Antibody Fv variants against a DUF1330 domain-containing protein

Target sequence: MPKGYIIGHITVNDPEAYKEYIERDTPILLSHGARPIVRGGKAEVLEGETFERHVIFEFDSYEAALAAYNDPDYQEVAEIRRRTADSVILVVEGV

Starting Fv, each chain numbered sequentially: VH: EVQLQQSGAELVKAGASVKLSCPASGLFGEFDAIHWVKQRPEQGLEWIGRILPQSGTTKFDPKFQGKATITADTSSNTAYLQLSSLTSEDTAVYYCARELDPLSMYWGQGTTLTVSS VL: DIQMTQSSSSFSVSLGDRVTITCKATEDVKAGLAWYQQKPGSAPRLLISGAKFLETGVPSRFSGSGSGKDYTLSITSLQTEDVATYYCQQSYSFPHTFGGGTKLEIK

Modelled complex:
């Protein structure tokens, strides 16, 4: 079965508040089966516009990844990210 | 492998101050945190506070505001806990614990502080 | 502050028992809960994070469960090396409070 991925591209504007988001989102994502495979690792932008922080969470399916994003508890916590960072968040199915 | 090597045992007189060190292996990541935890003899664990070494920001349990100061030096990769106006209630083992991004937690061996009158 | 209560300060147990340790929060901690094992003279050891996720190197006889305010650590087939004090800790809200600890003793 193809895996599902939440991919995030983020530029953090308020690091202390963003740390709170990290602490609160992680248990929720883990409860949906998330496996962090990229979380703020070293990155170099080779073409195009830039975000500073990149995350990839792997899930057992596209639907599992989407369910994690749509979890009301996650959405409440995600408001911290929205006010403390600029971000693009997407769900992608793997091969 | 991440390791924390806490400073050695301290015997300090009441009323003085002490600064405990927590040198870490490897550089602090952007969202790494150093936590400090107190454990009095034969008692439970108390969270004192934490620092994000890269930003210098801290959070404390209100019980320790005014008693504890937490700092970090990113050039030496070391966090510190300073305790002021020591009393017998400060006699305890003090642990530092490093939270990595992603969430991994590694504990130091603890520093025993004894406050003498 | 969120208070964490472990209902028993100690249990008398036998080798091979299934042991269940509970932890109750005064507010929903959204599975932001860890379990630690501590033996005398040693630092705490993280067993479980996120209420149910076993840390690397922790034997599979340990498991965690729960949600909201109510969390449980289970040990199946108790071994002699499992004799220790166990603490829960919430990390959902500052300050990151610990439970009072539950000590396991062999009867």
């Amino acid at each position: 079965m193809p895996k599902g991925y939440i991919i995030g591209h983020i530029t953090v504007n308020d690091p202390e508040a963003y740390k709170e988001y990290i602490e609160r989102d992680t248990p929720i994502l883990l409860s949906h089966g998330a496996r962090p495979i990229v979380r703020g690792g070293k990155a170099e932008v080779l073409e195009g516009e830039t975000f500073e922080r990149h995350v990839i969470f792997e899930f057992d399916s596209y639907e599992a990844a989407l369910a994690a994003y749509n979890d009301p508890d996650y959405q409440e916590v995600a408001e911290i990210r929205r006010r403390t960072a600029d971000s693009v968040i997407l769900v992608v199915e793997g091969v | 492998e991440v390791q924390l090597q806490q400073s050695g045992a301290e015997l300090v007189k009441a009323g003085a101050s002490v600064k405990l060190s927590c040198p870490a292996s490897g550089l602090f990541g952007e969202f790494d945190a150093i936590h400090w935890v107190k454990q009095r003899p034969e008692q439970g664990l108390e969270w004192i506070g934490r620092i994000l070494p890269q930003s210098g920001t801290t959070k404390f349990d209100p019980k320790f505001q005014g008693k504890a100061t937490i700092t970090a030096d990113t050039s030496s990769n070391t966090a510190y806990l300073q305790l002021s106006s020591l009393t017998s209630e400060d006699t305890a083992v003090y642990y530092c614990a490093r939270e990595l991004d992603p969430l991994s937690m590694y504990w130091g061996q603890g520093t025993t502080l004894t406050v003498s009158s | 502050d969120i208070q964490m209560t472990q209902s028993s300060s100690s249990f008398s147990v036998s080798l091979g028992d299934r042991v269940t340790i509970t932890c109750k929060a005064t507010e929903d901690v959204k599975a932001g809960l860890a379990w630690y094992q501590q033996k005398p003279g040693s630092a705490p050891r993280l067993l479980i994070s996120g209420a149910k996720f076993l840390e690397t190197g922790v034997p599979s006889r340990f498991s965690g469960s729960g949600s909201g305010k109510d969390y449980t650590l289970s040990i199946t087939s108790l071994q002699t090396e499992d004799v220790a004090t166990y603490y829960c800790q919430q990390s959902y809200s500052f300050p990151h409070t610990f439970g009072g600890g539950t000590k396991l003793e062999i009867k």

All structures and binding outcomes here are computer predictions, not measurements.

1. Heavy-chain L52 in CDR-H2 packs against target E16 and K19, while light-chain F94 in CDR-L3 grazes target E23. Does heavy-chain L52S/light-chain F94I compromise predicted binding relative to the starting design? Result: Yes, it does, so the start remains the current lead. No reliable pose emerges. Both side chains shrink, which may cost packing.

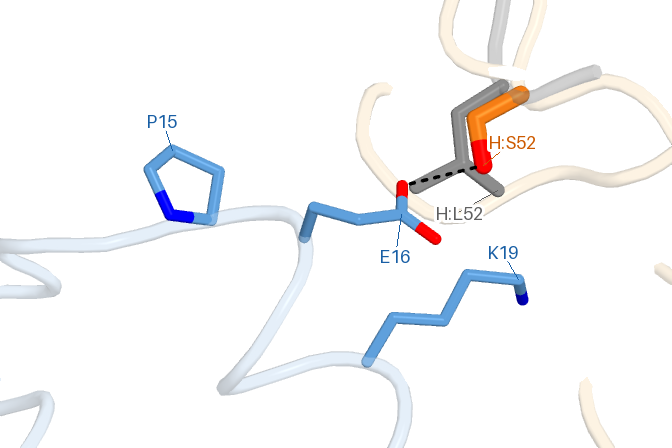
Heavy-chain L52S near target P15, E16 and K19, with the old side chain gray, the new one orange and target residues blue. These views use one predicted model apiece and draw its polar contacts as dashes; the discussion ignores those that don't recur across predictions.

2. Light-chain K30 in CDR-L1 forms a salt bridge with target D73, and light-chain F53 in CDR-L2 rests on target L30 and S31. What would you expect from light-chain K30N/F53W? Result: Expect roughly unchanged binding; the current lead stays. N30 only brushes target P27, and W53 still covers target L30. Either the salt bridge matters little or the larger ring compensates.

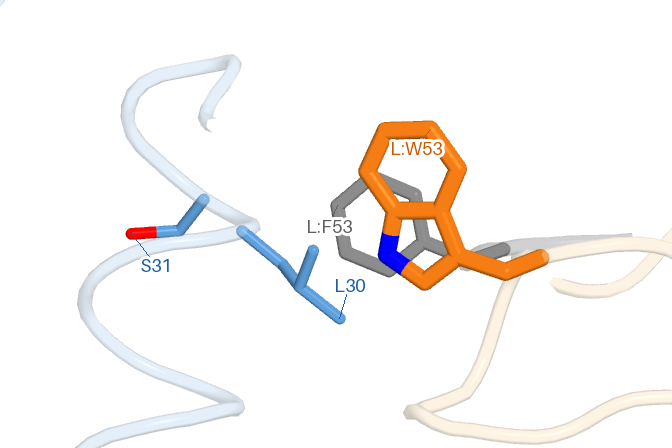
Light-chain F53W beside target L30 and S31.

3. Heavy-chain A33 in CDR-H1 just reaches target K19, and light-chain H96 in CDR-L3 just reaches target E23. True or false: heavy-chain A33Y/light-chain H96E strengthens predicted binding. Result: False; it gets far weaker, and the pair is dropped. The complex cannot be modelled with confidence. Tyrosine may crowd a tight space, or the new glutamate may repel target E23.

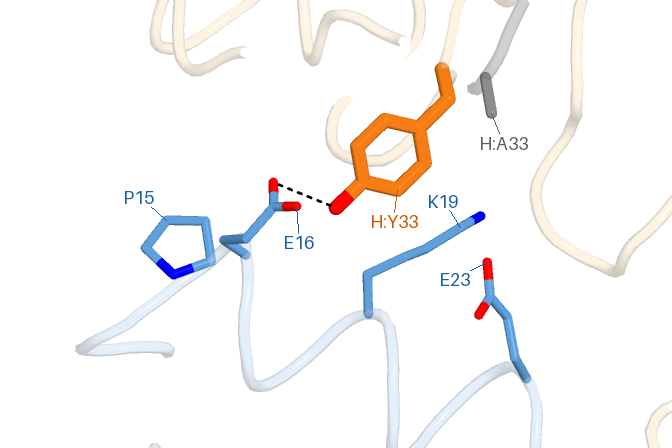
Heavy-chain A33Y with target P15, E16, K19 and E23.

4. Heavy-chain R50 in CDR-H2 makes salt bridges to target E16 and E23, close to the like-charged target K19. Light-chain S93 in CDR-L3 has no steady contact. With heavy-chain R50I/light-chain S93N, is the binder predicted to become less sticky? Result: Yes, much less, and neither mutation is kept. There is no dependable pose, most plausibly because isoleucine cannot replace arginine's pairing with the target's acids.

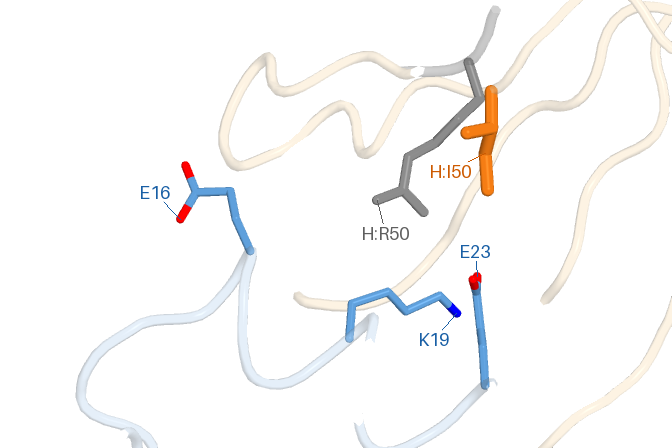
Heavy-chain R50I with target E16, K19 and E23.

5. Light-chain A31 in CDR-L1 lightly touches target P27. Where does light-chain A31L stand relative to the current lead? Result: Ahead in predicted binding, so it becomes the current lead. Leucine packs on target P27, light-chain K30 gains a salt bridge to target E76, and heavy-chain R50 no longer lies close to target K19. Covering the nonpolar proline ring probably helps in this setting.

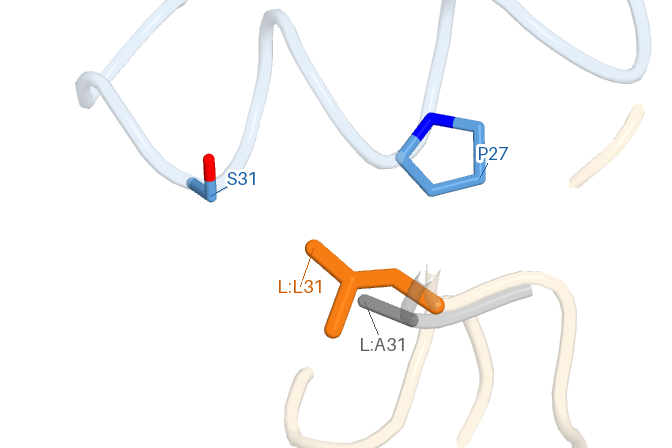
Light-chain A31L beside target P27 and S31.

6. Heavy-chain R50 now pairs with target E16, and heavy-chain L52 lies against target E16 and K19. Does heavy-chain R50K/L52V compromise predicted binding? Result: Yes, severely, and the variant is discarded. No trustworthy pose is found. Both mutations preserve the general chemistry, so reach and shape may matter here, though their effects cannot be separated.

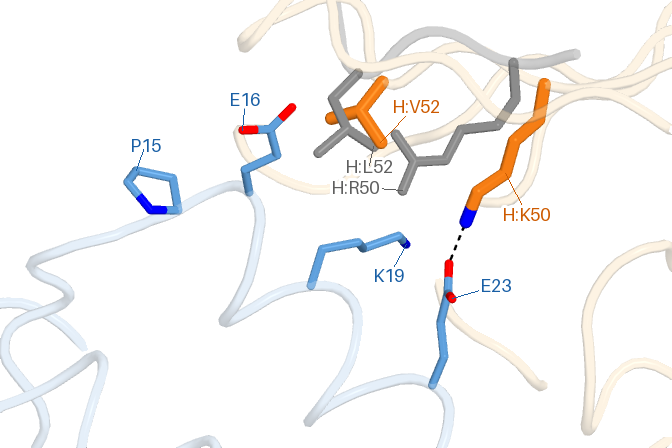
Heavy-chain R50K/L52V with target P15, E16, K19 and E23.

7. Heavy-chain K59 in CDR-H2 packs on target E16, and heavy-chain P102 in CDR-H3 on target I22, E23 and T26. What would you expect from heavy-chain K59Q/P102F? Result: Expect weaker binding; the current lead holds. Q59 hydrogen-bonds to target E16, while F102 sits on target P36 and R39 instead of the helix. Losing the helix packing, or the positive charge near an acid, may outweigh the new contacts.

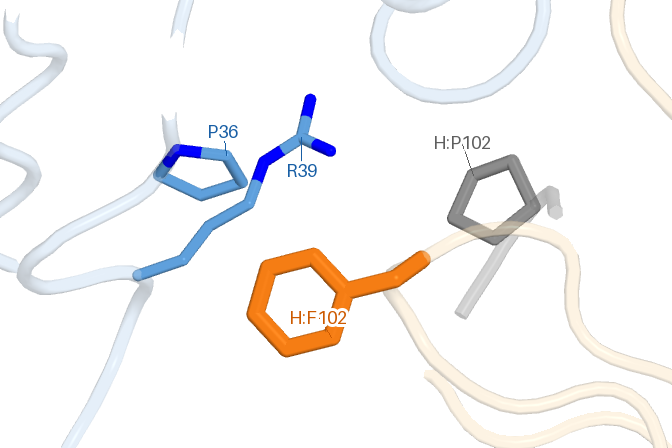
Heavy-chain P102F near target P36 and R39, with the old binder laid onto the new pose.

8. Heavy-chain S55 in CDR-H2 rests on target P15, and light-chain K52 in CDR-L2 skims target S31. True or false: heavy-chain S55I/light-chain K52S strengthens predicted binding. Result: True, and both mutations join the current lead. I55 packs on target P15, while S52 makes no steady contact. Isoleucine plausibly suits the nonpolar proline better, but removing the lysine could also contribute.

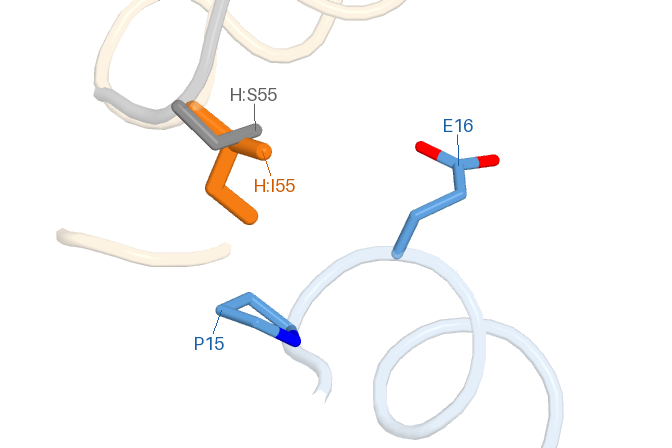
Heavy-chain S55I beside target P15 and E16.

9. Light-chain Y92 in CDR-L3 packs on target R24 and shares a backbone hydrogen bond with it. With light-chain Y92E, is the binder predicted to become less sticky? Result: Yes, less sticky, so tyrosine stays. Glutamate forms a salt bridge with target R24, but the bridges from heavy-chain D101 to target R53 and light-chain K30 to target D73 disappear. An aromatic ring against this arginine seems worth more than an opposite charge.

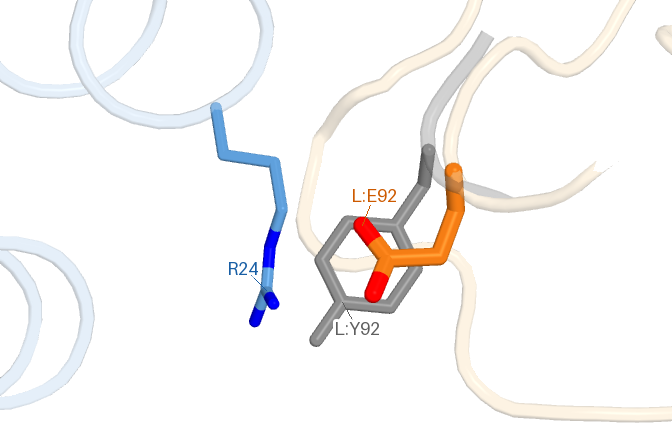
Light-chain Y92E beside target R24.

10. Heavy-chain F31 in CDR-H1 nestles among target V12, P15, Y18, K19, I22 and R53, with a backbone hydrogen bond to K19. Light-chain G50 in CDR-L2 grazes target P27. Where does heavy-chain F31M/light-chain G50M stand? Result: Level with the current lead in predicted binding, and it is not adopted. M31 keeps the hydrogen bond and packs on target P15, Y18 and K19, while M50 reaches target E23 and P27. This added packing may offset the contacts lost.

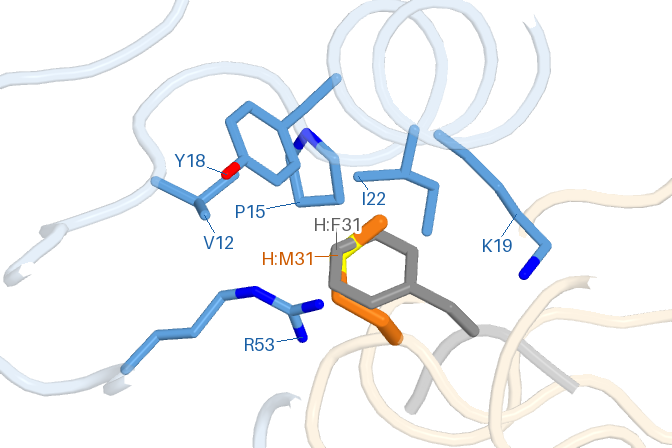
Heavy-chain F31M among target V12, P15, Y18, K19, I22 and R53.

11. Heavy-chain D101 in CDR-H3 makes salt bridges to target R39 and R53, and light-chain L31 covers target P27. Does heavy-chain D101F/light-chain L31V compromise predicted binding? Result: Yes, greatly, and the current lead is unchanged. F101 packs on target I22 and R39, and V31 still meets target P27. Leaving the arginines without their acidic partner is the likelier cause.

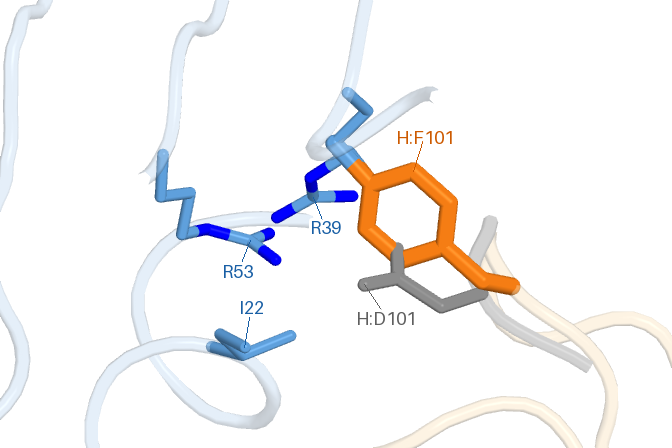
Heavy-chain D101F with target I22, R39 and R53.

12. In the current lead, heavy-chain P102 only skims target P36 and R39. What would you expect from heavy-chain P102L? Result: Expect about the same binding, so proline stays. Leucine merely brushes target R39, and heavy-chain D101 loses its bridge to target R53. The extra nonpolar surface apparently finds little to pack against.

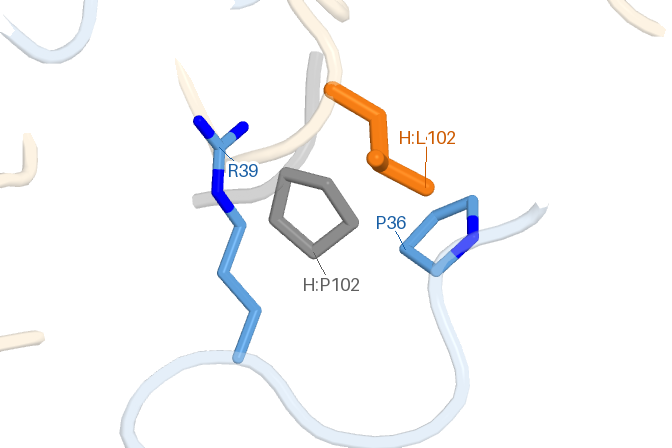
Heavy-chain P102L near target P36 and R39.

13. Light-chain G50 lightly touches target P27, and light-chain Y92 packs on and hydrogen-bonds to target R24. True or false: light-chain G50T/Y92S strengthens predicted binding. Result: False; it gets weaker, and the pair is set aside. T50 packs on target P27, but S92 loses steady contact, and light-chain K30 leaves target D73 for the like-charged R24. As with Y92E, the missing ring is a likely cause.

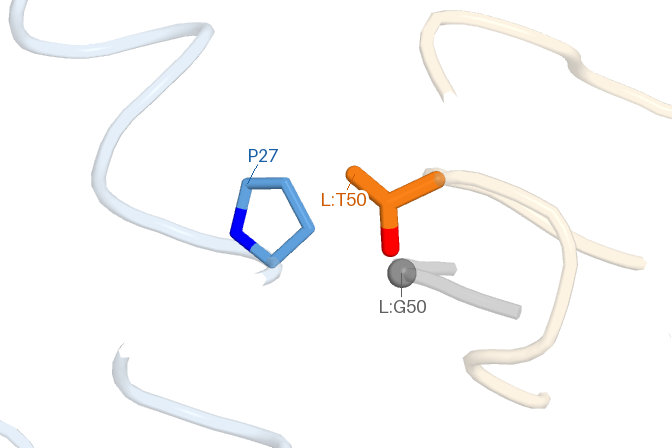
Light-chain G50T beside target P27.

14. Heavy-chain D101 pairs with target R39 and R53, and light-chain L31 packs on target P27. With heavy-chain D101E/light-chain L31A, is the binder predicted to become less sticky? Result: No, stickier, and this becomes the current lead. E101 keeps the bridge to target R53, packs on target R39 and shares a backbone hydrogen bond with it. The restored A31 only grazes the target, and heavy-chain R50 switches from target E16 to E23. Since leucine helped earlier, the longer acid probably drives the gain, though it is not tested alone.

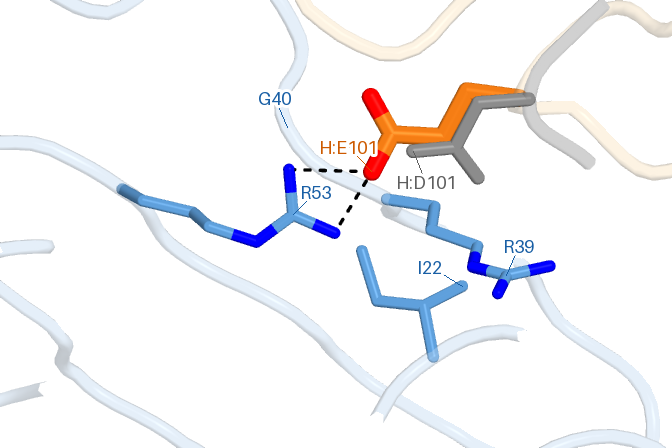
Heavy-chain D101E with target I22, R39, G40 and R53.

15. Light-chain G50 skims target P27, L30 and S31, and light-chain F94 now packs on target E20. Where does light-chain G50D/F94K stand? Result: Behind the current lead in predicted binding, so it is dropped. K94 bridges to target E20 and E23, while heavy-chain K59 and R50 lose their respective bridges to those acids. D50 lies against target P27 and L30. The lysine may simply compete for partners, and aspartate is a poor match for a nonpolar patch.

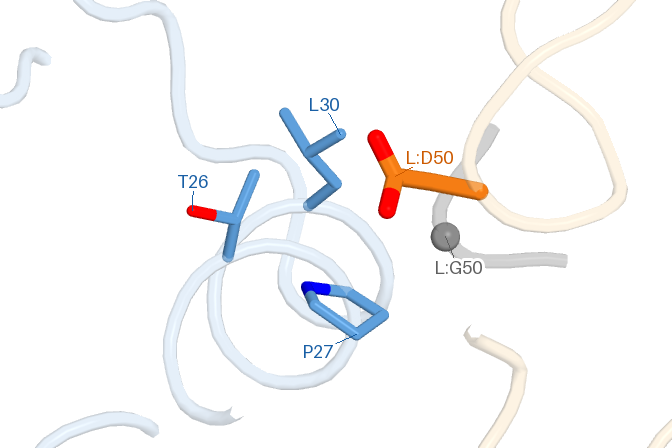
Light-chain G50D with target T26, P27 and L30.

16. Heavy-chain T57 in CDR-H2 rests on target E16, and light-chain S52 grazes target L30 and S31. Does heavy-chain T57V/light-chain S52K compromise predicted binding? Result: Yes, sharply, and neither mutation is kept. V57 still packs on target E16 and K52 brushes target S31, but the pose shifts, bringing heavy-chain R50 against the like-charged target K19. The mutated residues' own contacts do not explain so large a drop.

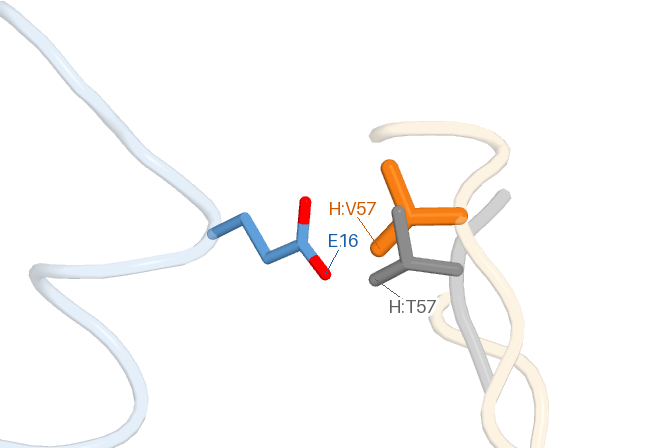
Heavy-chain T57V beside target E16.

17. Heavy-chain L100 and P102, both in CDR-H3, make no steady target contact in the current lead. What would you expect from heavy-chain L100K/P102M? Result: Expect stronger binding; both mutations enter the current lead. M102 packs on target I22, E23 and T26, and heavy-chain E101 gains a salt bridge to target R39. Flexible methionine may fit the helix where phenylalanine and leucine did not. K100 has no steady contact but could act indirectly.

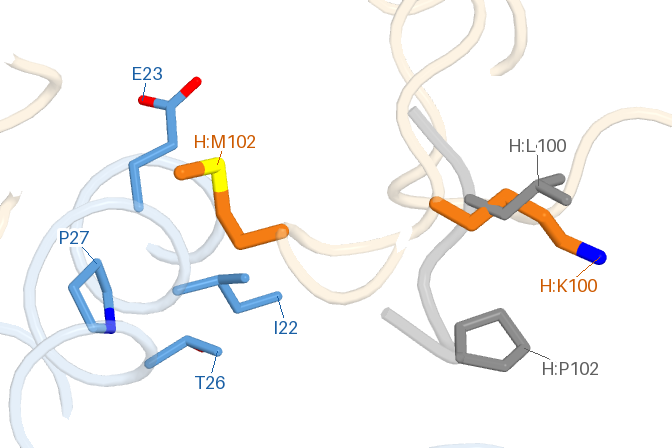
Heavy-chain P102M/L100K near target I22, E23, T26 and P27, with the old binder laid onto the new pose.

18. Heavy-chain E101 bridges to target R39 and R53 and packs on target I22 and R39, while light-chain G32 in CDR-L1 just reaches target P27. True or false: heavy-chain E101G/light-chain G32D strengthens predicted binding. Result: False; it gets far weaker, and the current lead stands. The pose shifts, G101 only brushes target R39, and D32 grazes the like-charged target E23. Losing the acid probably does much of the damage, echoing D101F.

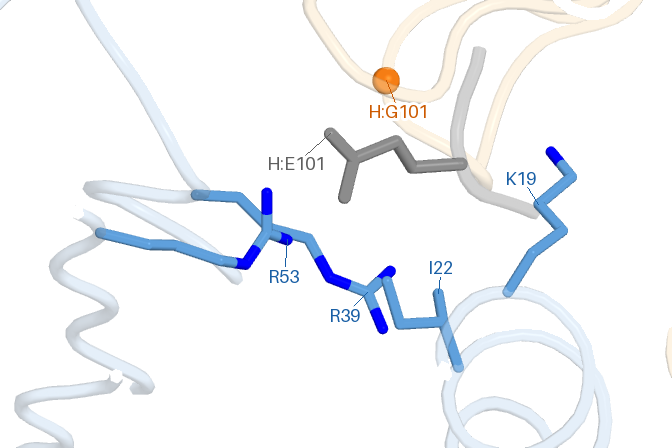
Heavy-chain E101G with target K19, I22, R39 and R53.

The best design is variant 17, which carries heavy-chain S55I/L100K/D101E/P102M and light-chain K52S. It is predicted to bind far better than the start, with a confidently modelled interface.

Final sequence: VH: EVQLQQSGAELVKAGASVKLSCPASGLFGEFDAIHWVKQRPEQGLEWIGRILPQIGTTKFDPKFQGKATITADTSSNTAYLQLSSLTSEDTAVYYCAREKEMLSMYWGQGTTLTVSS VL: DIQMTQSSSSFSVSLGDRVTITCKATEDVKAGLAWYQQKPGSAPRLLISGASFLETGVPSRFSGSGSGKDYTLSITSLQTEDVATYYCQQSYSFPHTFGGGTKLEIK

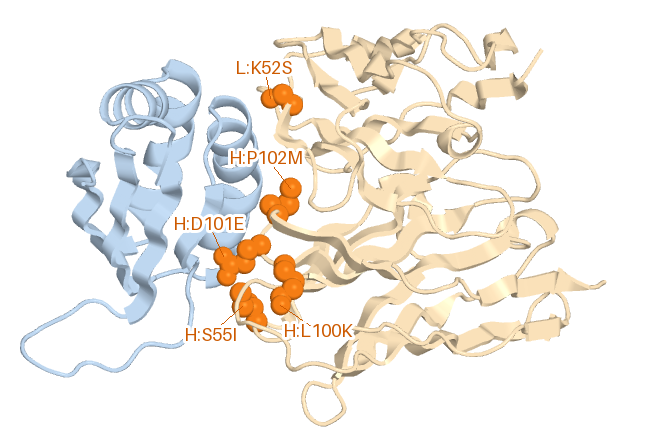
The final complex, with the target pale blue, the binder pale orange and side chains that differ from the start as orange spheres.

The predictions favor a binder that combines nonpolar packing along the target's helical face with well-placed charges. Target R39 and R53 call for an acid at heavy-chain 101, with glutamate in the best design. Target E23 and E20 pair with heavy-chain R50 and K59, and target K19 with heavy-chain E99, which was never varied.

For packing, the predictions favor heavy-chain I55 on target P15, heavy-chain L52 on target K19, heavy-chain M102 on target I22, E23 and T26, and light-chain Y92 on target R24. Heavy-chain F31 fills the site around target Y18, although a variant with methionine there holds level. Most of these preferences come from paired mutations, so individual credit is uncertain.

The predictions argue against removing the acid at heavy-chain 101, replacing heavy-chain R50 even with lysine, shrinking heavy-chain L52, or trading light-chain Y92 for a charge. Variants that add bulk at heavy-chain 33 or place acids near target E23 or the P27 and L30 patch also fare poorly, and a new salt bridge seems to offer little when it comes at the cost of existing ones.